The target is 3-phosphoglycerate kinase from Atopomonas.

Target sequence: MLKQIVAWGGLCCALPAWAFPIEVTPQFVGAPLQYEAQALARNMAVLHVRNDTSQAQRCSVRLSNGPEGDQWRRVQLAPGEKAAVSASFQREVVRLRIWLNCQPQ

Starting nanobody (VHH) sequence, numbered sequentially along the chain: QVQLQESGGGLVEAGGSLRLSCLGSGLFSSLNFMGWFRQAPGKEREFVASIISRSGSTNYADSVKGRFTISRDNAKNTVYLQMSSLKPEDTAVYYCAGIDFGTRAVWGQGTQVTVSS

Computed backbone of the complex, before any changes:
């Protein structure tokens, strides 16, 4: 809910001390997929992807916390399917960047 | 609604083994991510192990690799954490968690594991 979060005066609830920002950058060759990310621990996050398009999709996911090497995941999703992708890191994460690239297959 | 309940914790000597269970109720099969986390006194919750339902892929924190094994039994709606070669540093409350798309993570109540030296 990116736009609506900005509209809420604030507030949000207090985040856990280990909740780091996650920046997801999507690139969809065809129609967009739905996605969401959550941090579950200081060094761990989950990205969920759901294919609401009418075509099977092949997605690649790159995850980076900066100082460690990038991690890569691949998923294939039939129409209506959803999948989780997770990554953990040796160090606590200050900021996690995720690139989500999907194309019809 | 999905509810998770951990069991199997207890007191064990260093070098020993325990098996934790996380029993799910409700739409357990919809949880594409299942994981174990732990929190020691005075510390923040940390990741231990996870399993992805679709692929069966597992992931482990470096501190437990080779000693702990996560597994899932869909027929019993249960995720397990087999712990071996336990160390005093493994003393913590262990939580299981699961995620489905569109929801916040679901957490169990935790089970205490105490490893004596």
């Amino acid at each position: 809910m990116l736009k609506q979060i900005v509209a809420w005066g604030g507030l949000c609830c207090a985040l856990p001390a280990w909740a780091f920002p996650i920046e997801v950058t999507p690139q969809f060759v065809g129609a967009p997929l739905q996605y969401e990310a959550q941090a579950l621990a200081r060094n761990m996050a989950v990205l969920h992807v759901r294919n609401d398009t009418s075509q099977a999709q092949r997605c690649s996911v790159r995850l980076s916390n900066g100082p460690e090497g990038d991690q890569w995941r691949r998923v294939q999703l039939a129409p209506g399917e959803k999948a989780a992708v997770s990554a953990s890191f040796q160090r606590e994460v200050v900021r996690l960047r995720i690139w989500l690239n999907c194309q019809p297959q | 609604q999905v509810q998770l309940q951990e069991s199997g914790g207890g007191l064990v000597e260093a070098g020993g083994s325990l098996r934790l269970s996380c029993l799910g109720s409700g739409l357990f099969s919809s949880l594409n991510f299942m994981g174990w986390f732990r929190q020691a006194p005075g510390k923040e919750r940390e990741f231990v192990a996870s399993i992805i339902s679709r692929s069966g892929s597992t992931n482990y924190a470096d501190s437990v690799k080779g000693r702990f094994t996560i597994s899932r039994d869909n027929a019993k709606n249960t995720v397990y954490l087999q712990m071996s070669s336990l160390k005093p540093e493994d003393t913590a409350v262990y939580y299981c968690a699961g995620i489905d798309f569109g929801t916040r993570a679901v957490w169990g109540q935790g089970t205490q594991v105490t490893v004596s030296s």

All structures and outcomes here come from computed predictions of the interface, and none has been measured.

The first step is F33→R in the binder's CDR1, where the phenylalanine rests against target L40, M44, V46 and S86. By the score, the variant is far inferior to the starting design. It cannot be placed on the target with confidence, probably because a charged side chain is costly to bury in this largely hydrophobic patch. F33 is kept.

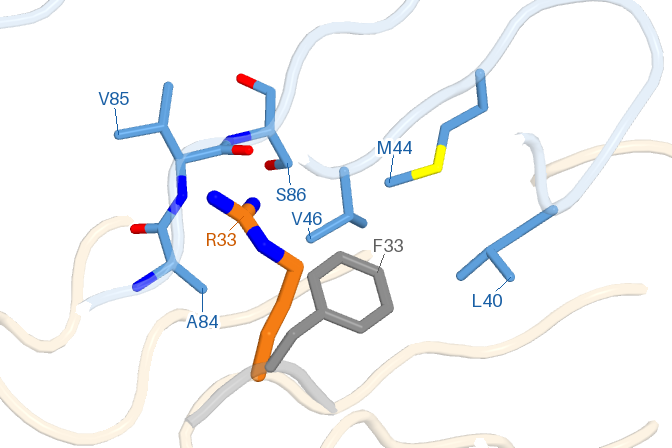
F33→R is overlaid on the earlier pose near target L40, M44, V46 and S86, with the old side chain gray, the new one orange and target residues blue. Throughout, dashed lines are the polar contacts of just the one model drawn; some don't hold up in repeat predictions, and the text doesn't count them.

The second step combines I99→L and R104→Y in CDR3. Binder I99 lies against target L40, V46 and H48, while R104 only grazes target Q38. This pair is also far inferior to the starting design. No reliable pose emerges, so contacts cannot explain the loss or assign it to either change.

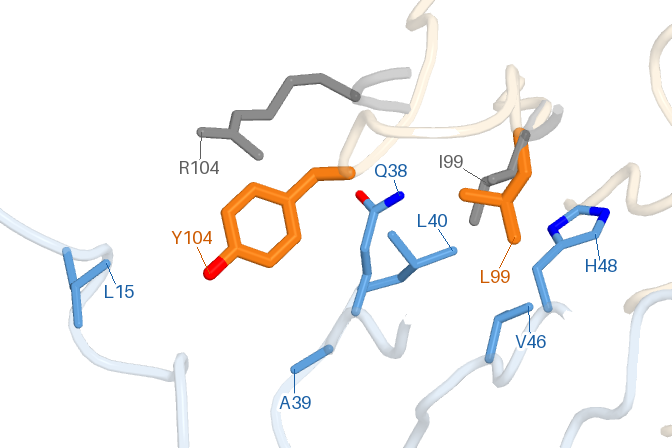
I99→L and R104→Y are overlaid on the earlier pose near target Q38, L40, V46 and H48.

Next, I99→T alone replaces the isoleucine that contacts target L40, V46 and H48. The result is superior by the score and becomes the best design so far. T99 gives up that packing and forms a hydrogen bond to target Q38. Threonine is branched like isoleucine but smaller and partly polar, which may suit a site where hydrophobic and polar target residues meet.

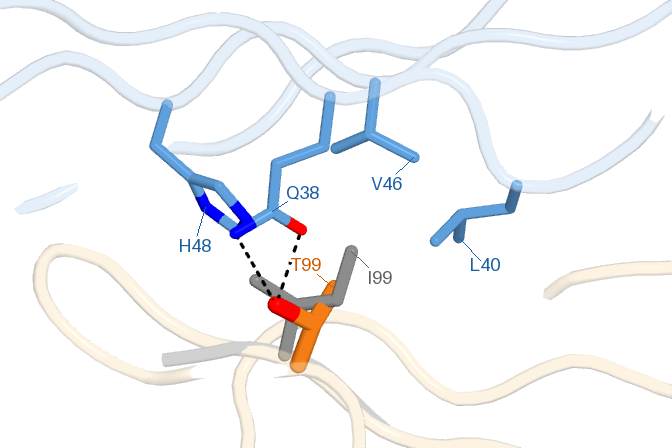
I99→T is shown with target Q38, L40, V46 and H48.

On the T99 design, the fourth step makes I52→T and F101→H. Binder I52, in CDR2, touches target A84, and F101, in CDR3, spreads across target Q34, Y35, E36, H48 and R50. The score places the variant as far inferior, and it is dropped. T52 still touches A84. H101 gains a hydrogen bond to target R50 but packs against only Y35 and H48. The reduced coverage is a plausible cause, although the changes are not tested separately.

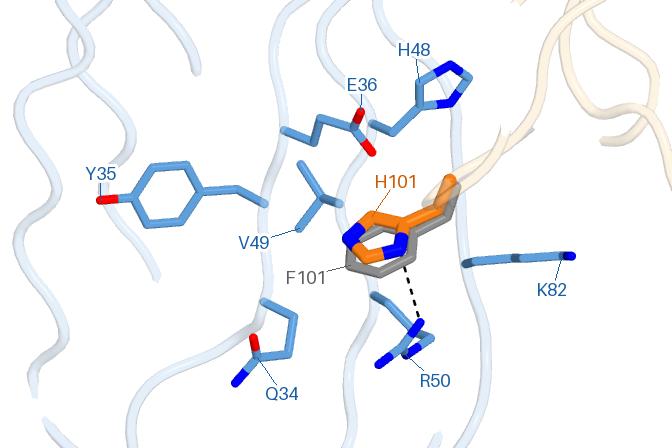
F101→H is shown with target Q34, Y35, E36, H48 and R50.

The fifth step pairs I52→R, at the contact with target A84, with G102→L, where the binder's backbone hydrogen-bonds to target E36. It proves far inferior to the best design so far. The backbone bond survives, and binder N32 gains contacts with target H48 and K82, but R52 only skims target V75 and A84. Lost packing at 52 could be responsible, as could strain in a loop deprived of glycine's flexibility.

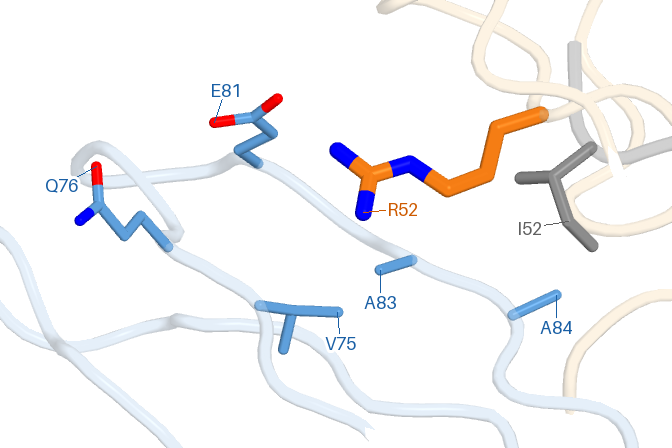
I52→R is shown with target V75, E81, A83 and A84.

D100→T, F101→R and R104→I come together in the sixth step. Binder D100 forms a salt bridge with target K82, F101 covers the surface around target Y35 and H48, and R104 brushes target G9. By the score the combination is far inferior, and its pose is uncertain. An arginine in place of the ring, close to the positive target R50, is one possible cause.

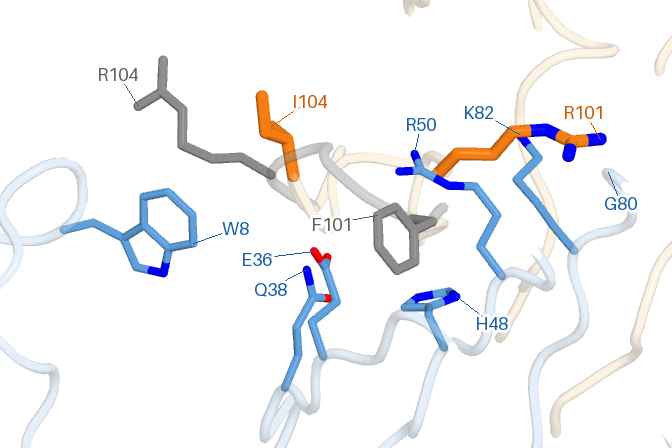
F101→R and R104→I are overlaid on the earlier pose near target E36, Q38, H48 and R50.

The seventh step makes S30→Y, N59→D and F101→L. Binder S30 is at the fringe of target K82, N59 lightly touches target S86, A87 and S88, and F101 sits on the patch around target Y35 and H48. The variant is inferior by the score and is not kept. Y30 and D59 remain marginal, and L101 reaches the same residues as the ring did. Elsewhere, binder F33 loses target S86, while binder R54 loses its salt bridge to target E81 and lies near the like charge of target K82. These indirect shifts may contribute to the loss.

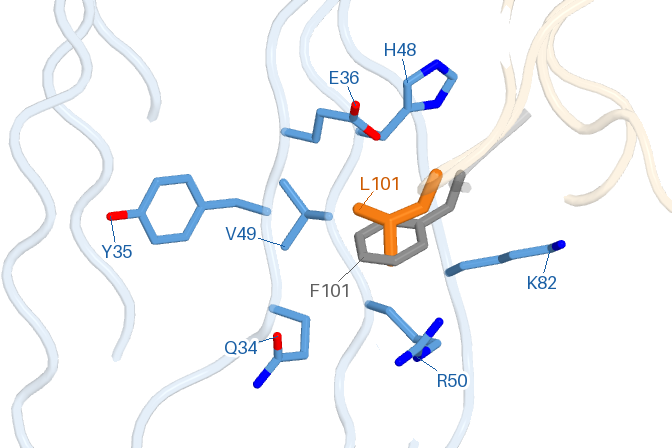
F101→L is shown with target Q34, Y35, E36, H48 and R50.

In the eighth step, D100→G, F101→N and R104→P alter the salt bridge to target K82, the broad ring contact around target Y35 and a glancing contact with target G9. The outcome is far inferior to the best design so far. G100 and P104 hardly engage the target, and N101 lies against only target H48 and K82. Although binder T99 gains packing on H48, this probably cannot offset a small polar residue at 101 and an altered loop backbone.

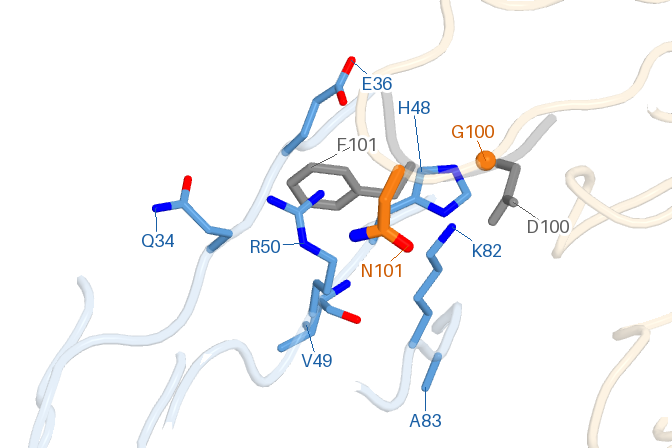
F101→N and D100→G are shown with target E36, H48, R50 and K82.

The ninth step combines F33→Y, G102→L and R104→Q. Binder F33 contacts target L40, M44, V46 and S86, G102 bonds through its backbone to target E36, and R104 just reaches target G9. Again the variant is far inferior by the score. Y33 keeps the hydrophobic contacts but loses S86, L102 keeps the backbone bond, and Q104 has no stable partner. Binder D62 also stops packing against target Q90. These modest differences do not clearly explain so large a drop.

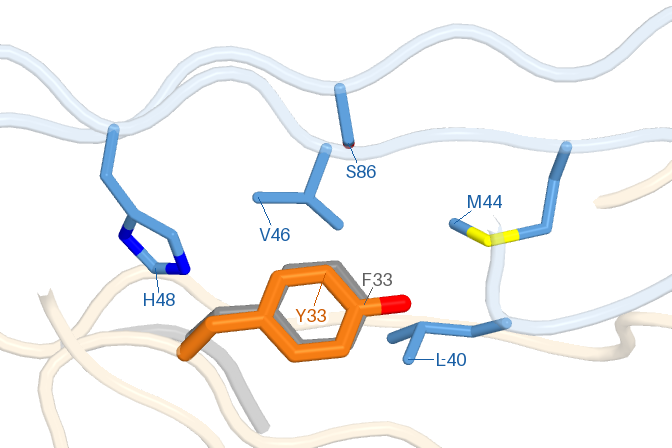
F33→Y is shown with target L40, M44, V46 and S86.

The tenth step makes N32→L and D100→A. Binder N32 sits loosely beside target K82, A83 and A84, and D100 holds the salt bridge to K82. The pair is superior by the score, and both changes are carried forward with T99. L32 now packs against target H48, K82 and A83, while A100 makes only faint contact. Binder T99 trades its hydrogen bond to target Q38 for packing on L40 and H48. The added nonpolar contact may outweigh the salt bridge, since charge pairs exposed to water often contribute little.

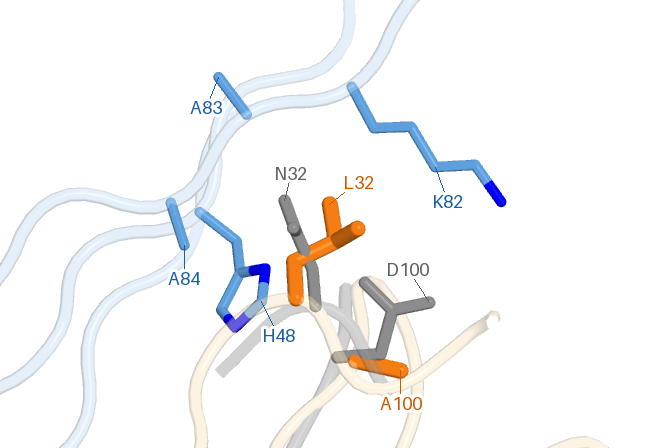
N32→L and D100→A are shown with target H48, K82, A83 and A84.

I52→D, T103→S and A105→P follow. Binder I52 rests on target A84, T103 grazes target E36 and Q38, and A105 grazes target Q38 and L40. By the score this variant is superior, and it becomes the best design so far. D52 lies along target A84, V85 and S86 and hydrogen-bonds to both the backbone and side chain of S86. P105 settles against Q38 and L40, while S103 stays peripheral. Binder N59 exchanges a hydrogen bond to target S88 for bonds to R73 and S86 and contact with A87, though binder E44 and R54 lose some packing. The polar network and the proline contact are both plausible contributors, and neither is isolated.

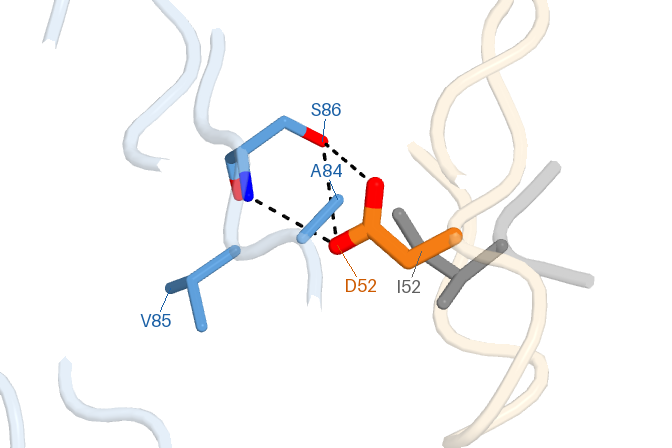
I52→D is shown with target A84, V85 and S86.

The twelfth step makes D52→G, F101→Y and P105→V. Binder D52 engages target A84 to S86, F101 covers target Q34 to E36 and H48 to R50, and P105 meets target Q38 and L40. The result is far inferior by the score. Y101 adds a hydrogen bond to the backbone of target Y35 but loses V49, G52 has no lasting contact, and V105 retains only L40. Binder R54 and N59 also lose hydrogen bonds, suggesting that a disrupted CDR2 network is part of the cost.

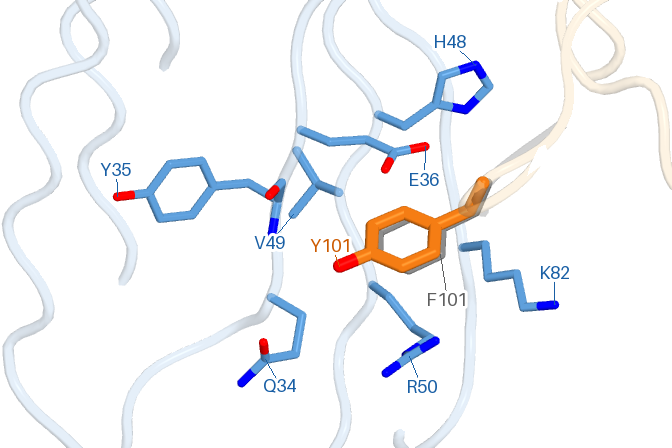
F101→Y is shown with target Q34, Y35, E36, H48, V49 and R50.

The thirteenth step introduces L32→W, T99→Y and G102→Y. Binder L32 lies against target K82 and A83, T99 contacts target L40 and now hydrogen-bonds to H48, and G102 bonds to target E36. Compared with the best design so far, the variant is far inferior. It has no dependable pose, perhaps because these sites lack room for bulky aromatic rings.

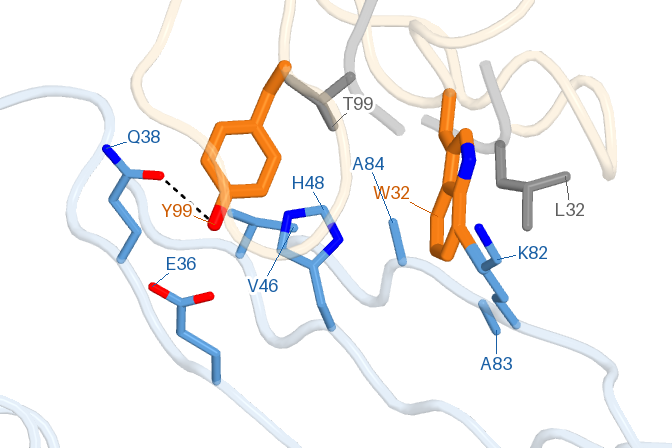
T99→Y and L32→W are shown with target Q38, V46, H48, K82 and A83.

S57→T then alters a CDR2 serine that only just reaches target R73. The two designs are about equal by the score, so S57 stays. T57 does pack against R73, but this extra contact brings no evident gain in predicted binding.

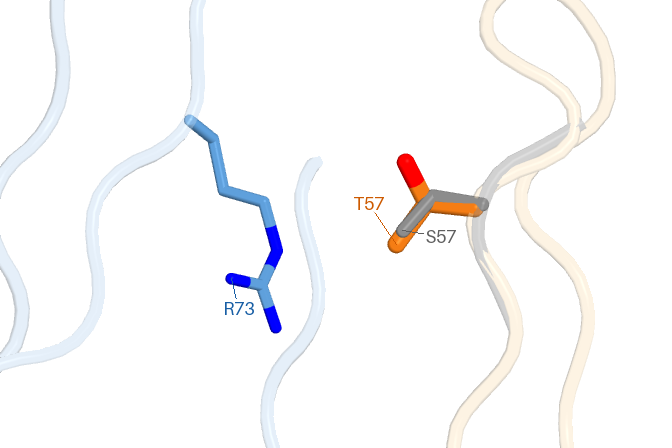
S57→T is shown with target R73.

The fifteenth step combines F33→Y, G102→Y and P105→L. Binder F33 occupies the patch around target M44 and V46, G102 bonds to target E36, and P105 touches target Q38 and L40. The score marks the variant as far inferior, and its placement is unreliable. All three side chains grow, so crowding is possible, but no single change can be blamed.

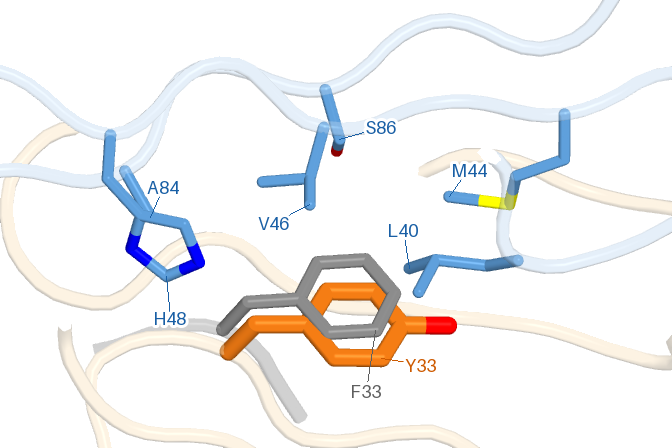
F33→Y is shown with target L40, M44, V46, H48 and S86.

N59→I replaces a binder asparagine that hydrogen-bonds to target R73 and S86 and rests on A87. This single change is inferior by the score, and N59 is retained. I59 packs against S86, but its side chain cannot form hydrogen bonds. Binder D52 also loses its packing on target A84 and V85 and its bond to the S86 backbone, while binder S103 gains a backbone bond to target Q38. The asparagine therefore appears both to engage the target and to help position D52.

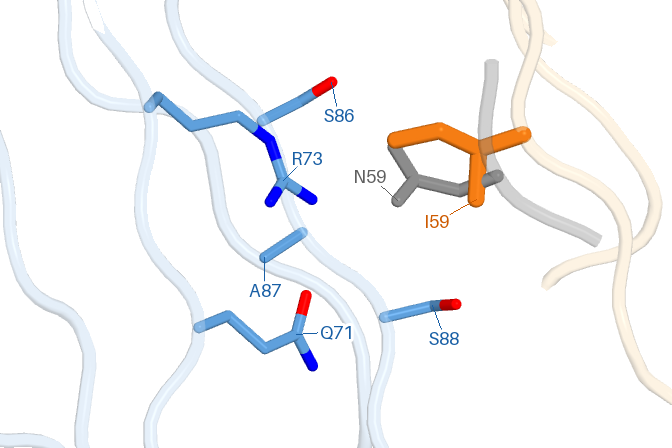
N59→I is shown with target R73, S86, A87 and S88.

The seventeenth step makes T99→F and A100→R. Binder T99 contacts target L40 and H48, with a hydrogen bond to the latter, and A100 skims target E36 and H48. The pair is far inferior by the score and is discarded. F99 keeps only L40, R100 finds no consistent partner, and binder D52 again loses contacts along target A84 to S86, although N59 gains a bond to target S88. Added bulk in CDR3 may shift the binder enough to disturb CDR2.

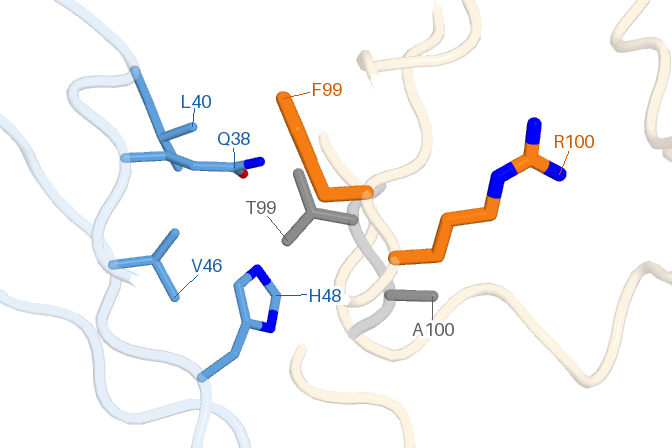
T99→F and A100→R are shown with target Q38, L40, V46 and H48.

The best design overall comes from the eleventh step and carries N32→L, I52→D, I99→T, D100→A, T103→S and A105→P. It is far superior to the starting design by the score, and its interface is predicted with confidence.

Final sequence: QVQLQESGGGLVEAGGSLRLSCLGSGLFSSLLFMGWFRQAPGKEREFVASIDSRSGSTNYADSVKGRFTISRDNAKNTVYLQMSSLKPEDTAVYYCAGTAFGSRPVWGQGTQVTVSS

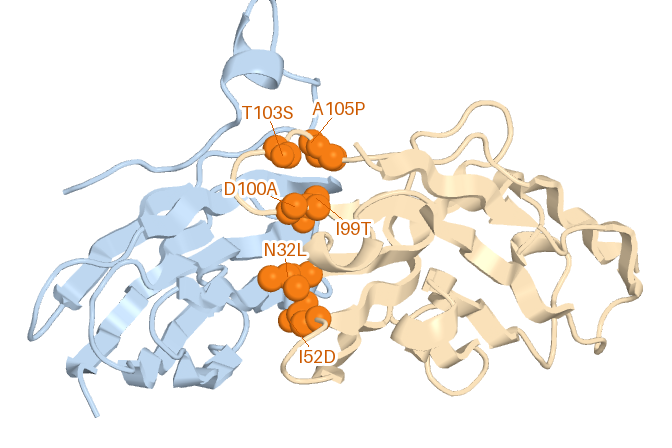
The final complex is shown with the target pale blue, the binder pale orange and the side chains that differ from the start as orange spheres.

Against this target, the predictions favor nonpolar cover for the strand surface around target L40, M44 and V46, supplied by binder F33 and the untested framework residues F37 and F47. They also favor phenylalanine at binder 101, spanning target Q34 to E36 and H48 to R50. Every replacement there appears in an inferior variant, always alongside other changes, and the variant with leucine loses least. Binder 99 is best served by a small, partly polar threonine, the only gain traced to a single change. Leucine at 32 and proline at 105 add compact nonpolar contacts, each as part of a favored combination.

Around target R73 and S86, the predictions favor short hydrogen-bonding side chains, namely binder D52 and N59. Binder E44 and R54 keep salt bridges to target R42 and E81, whereas the bridge to target K82 is dispensable. The clearest choices to avoid in the binder are arginine at 33 and isoleucine at 59. On the weaker evidence of combined changes, the predictions also disfavor tyrosine at 33, aromatic rings at 99, polar or charged residues at 101, and bulky replacements for G102.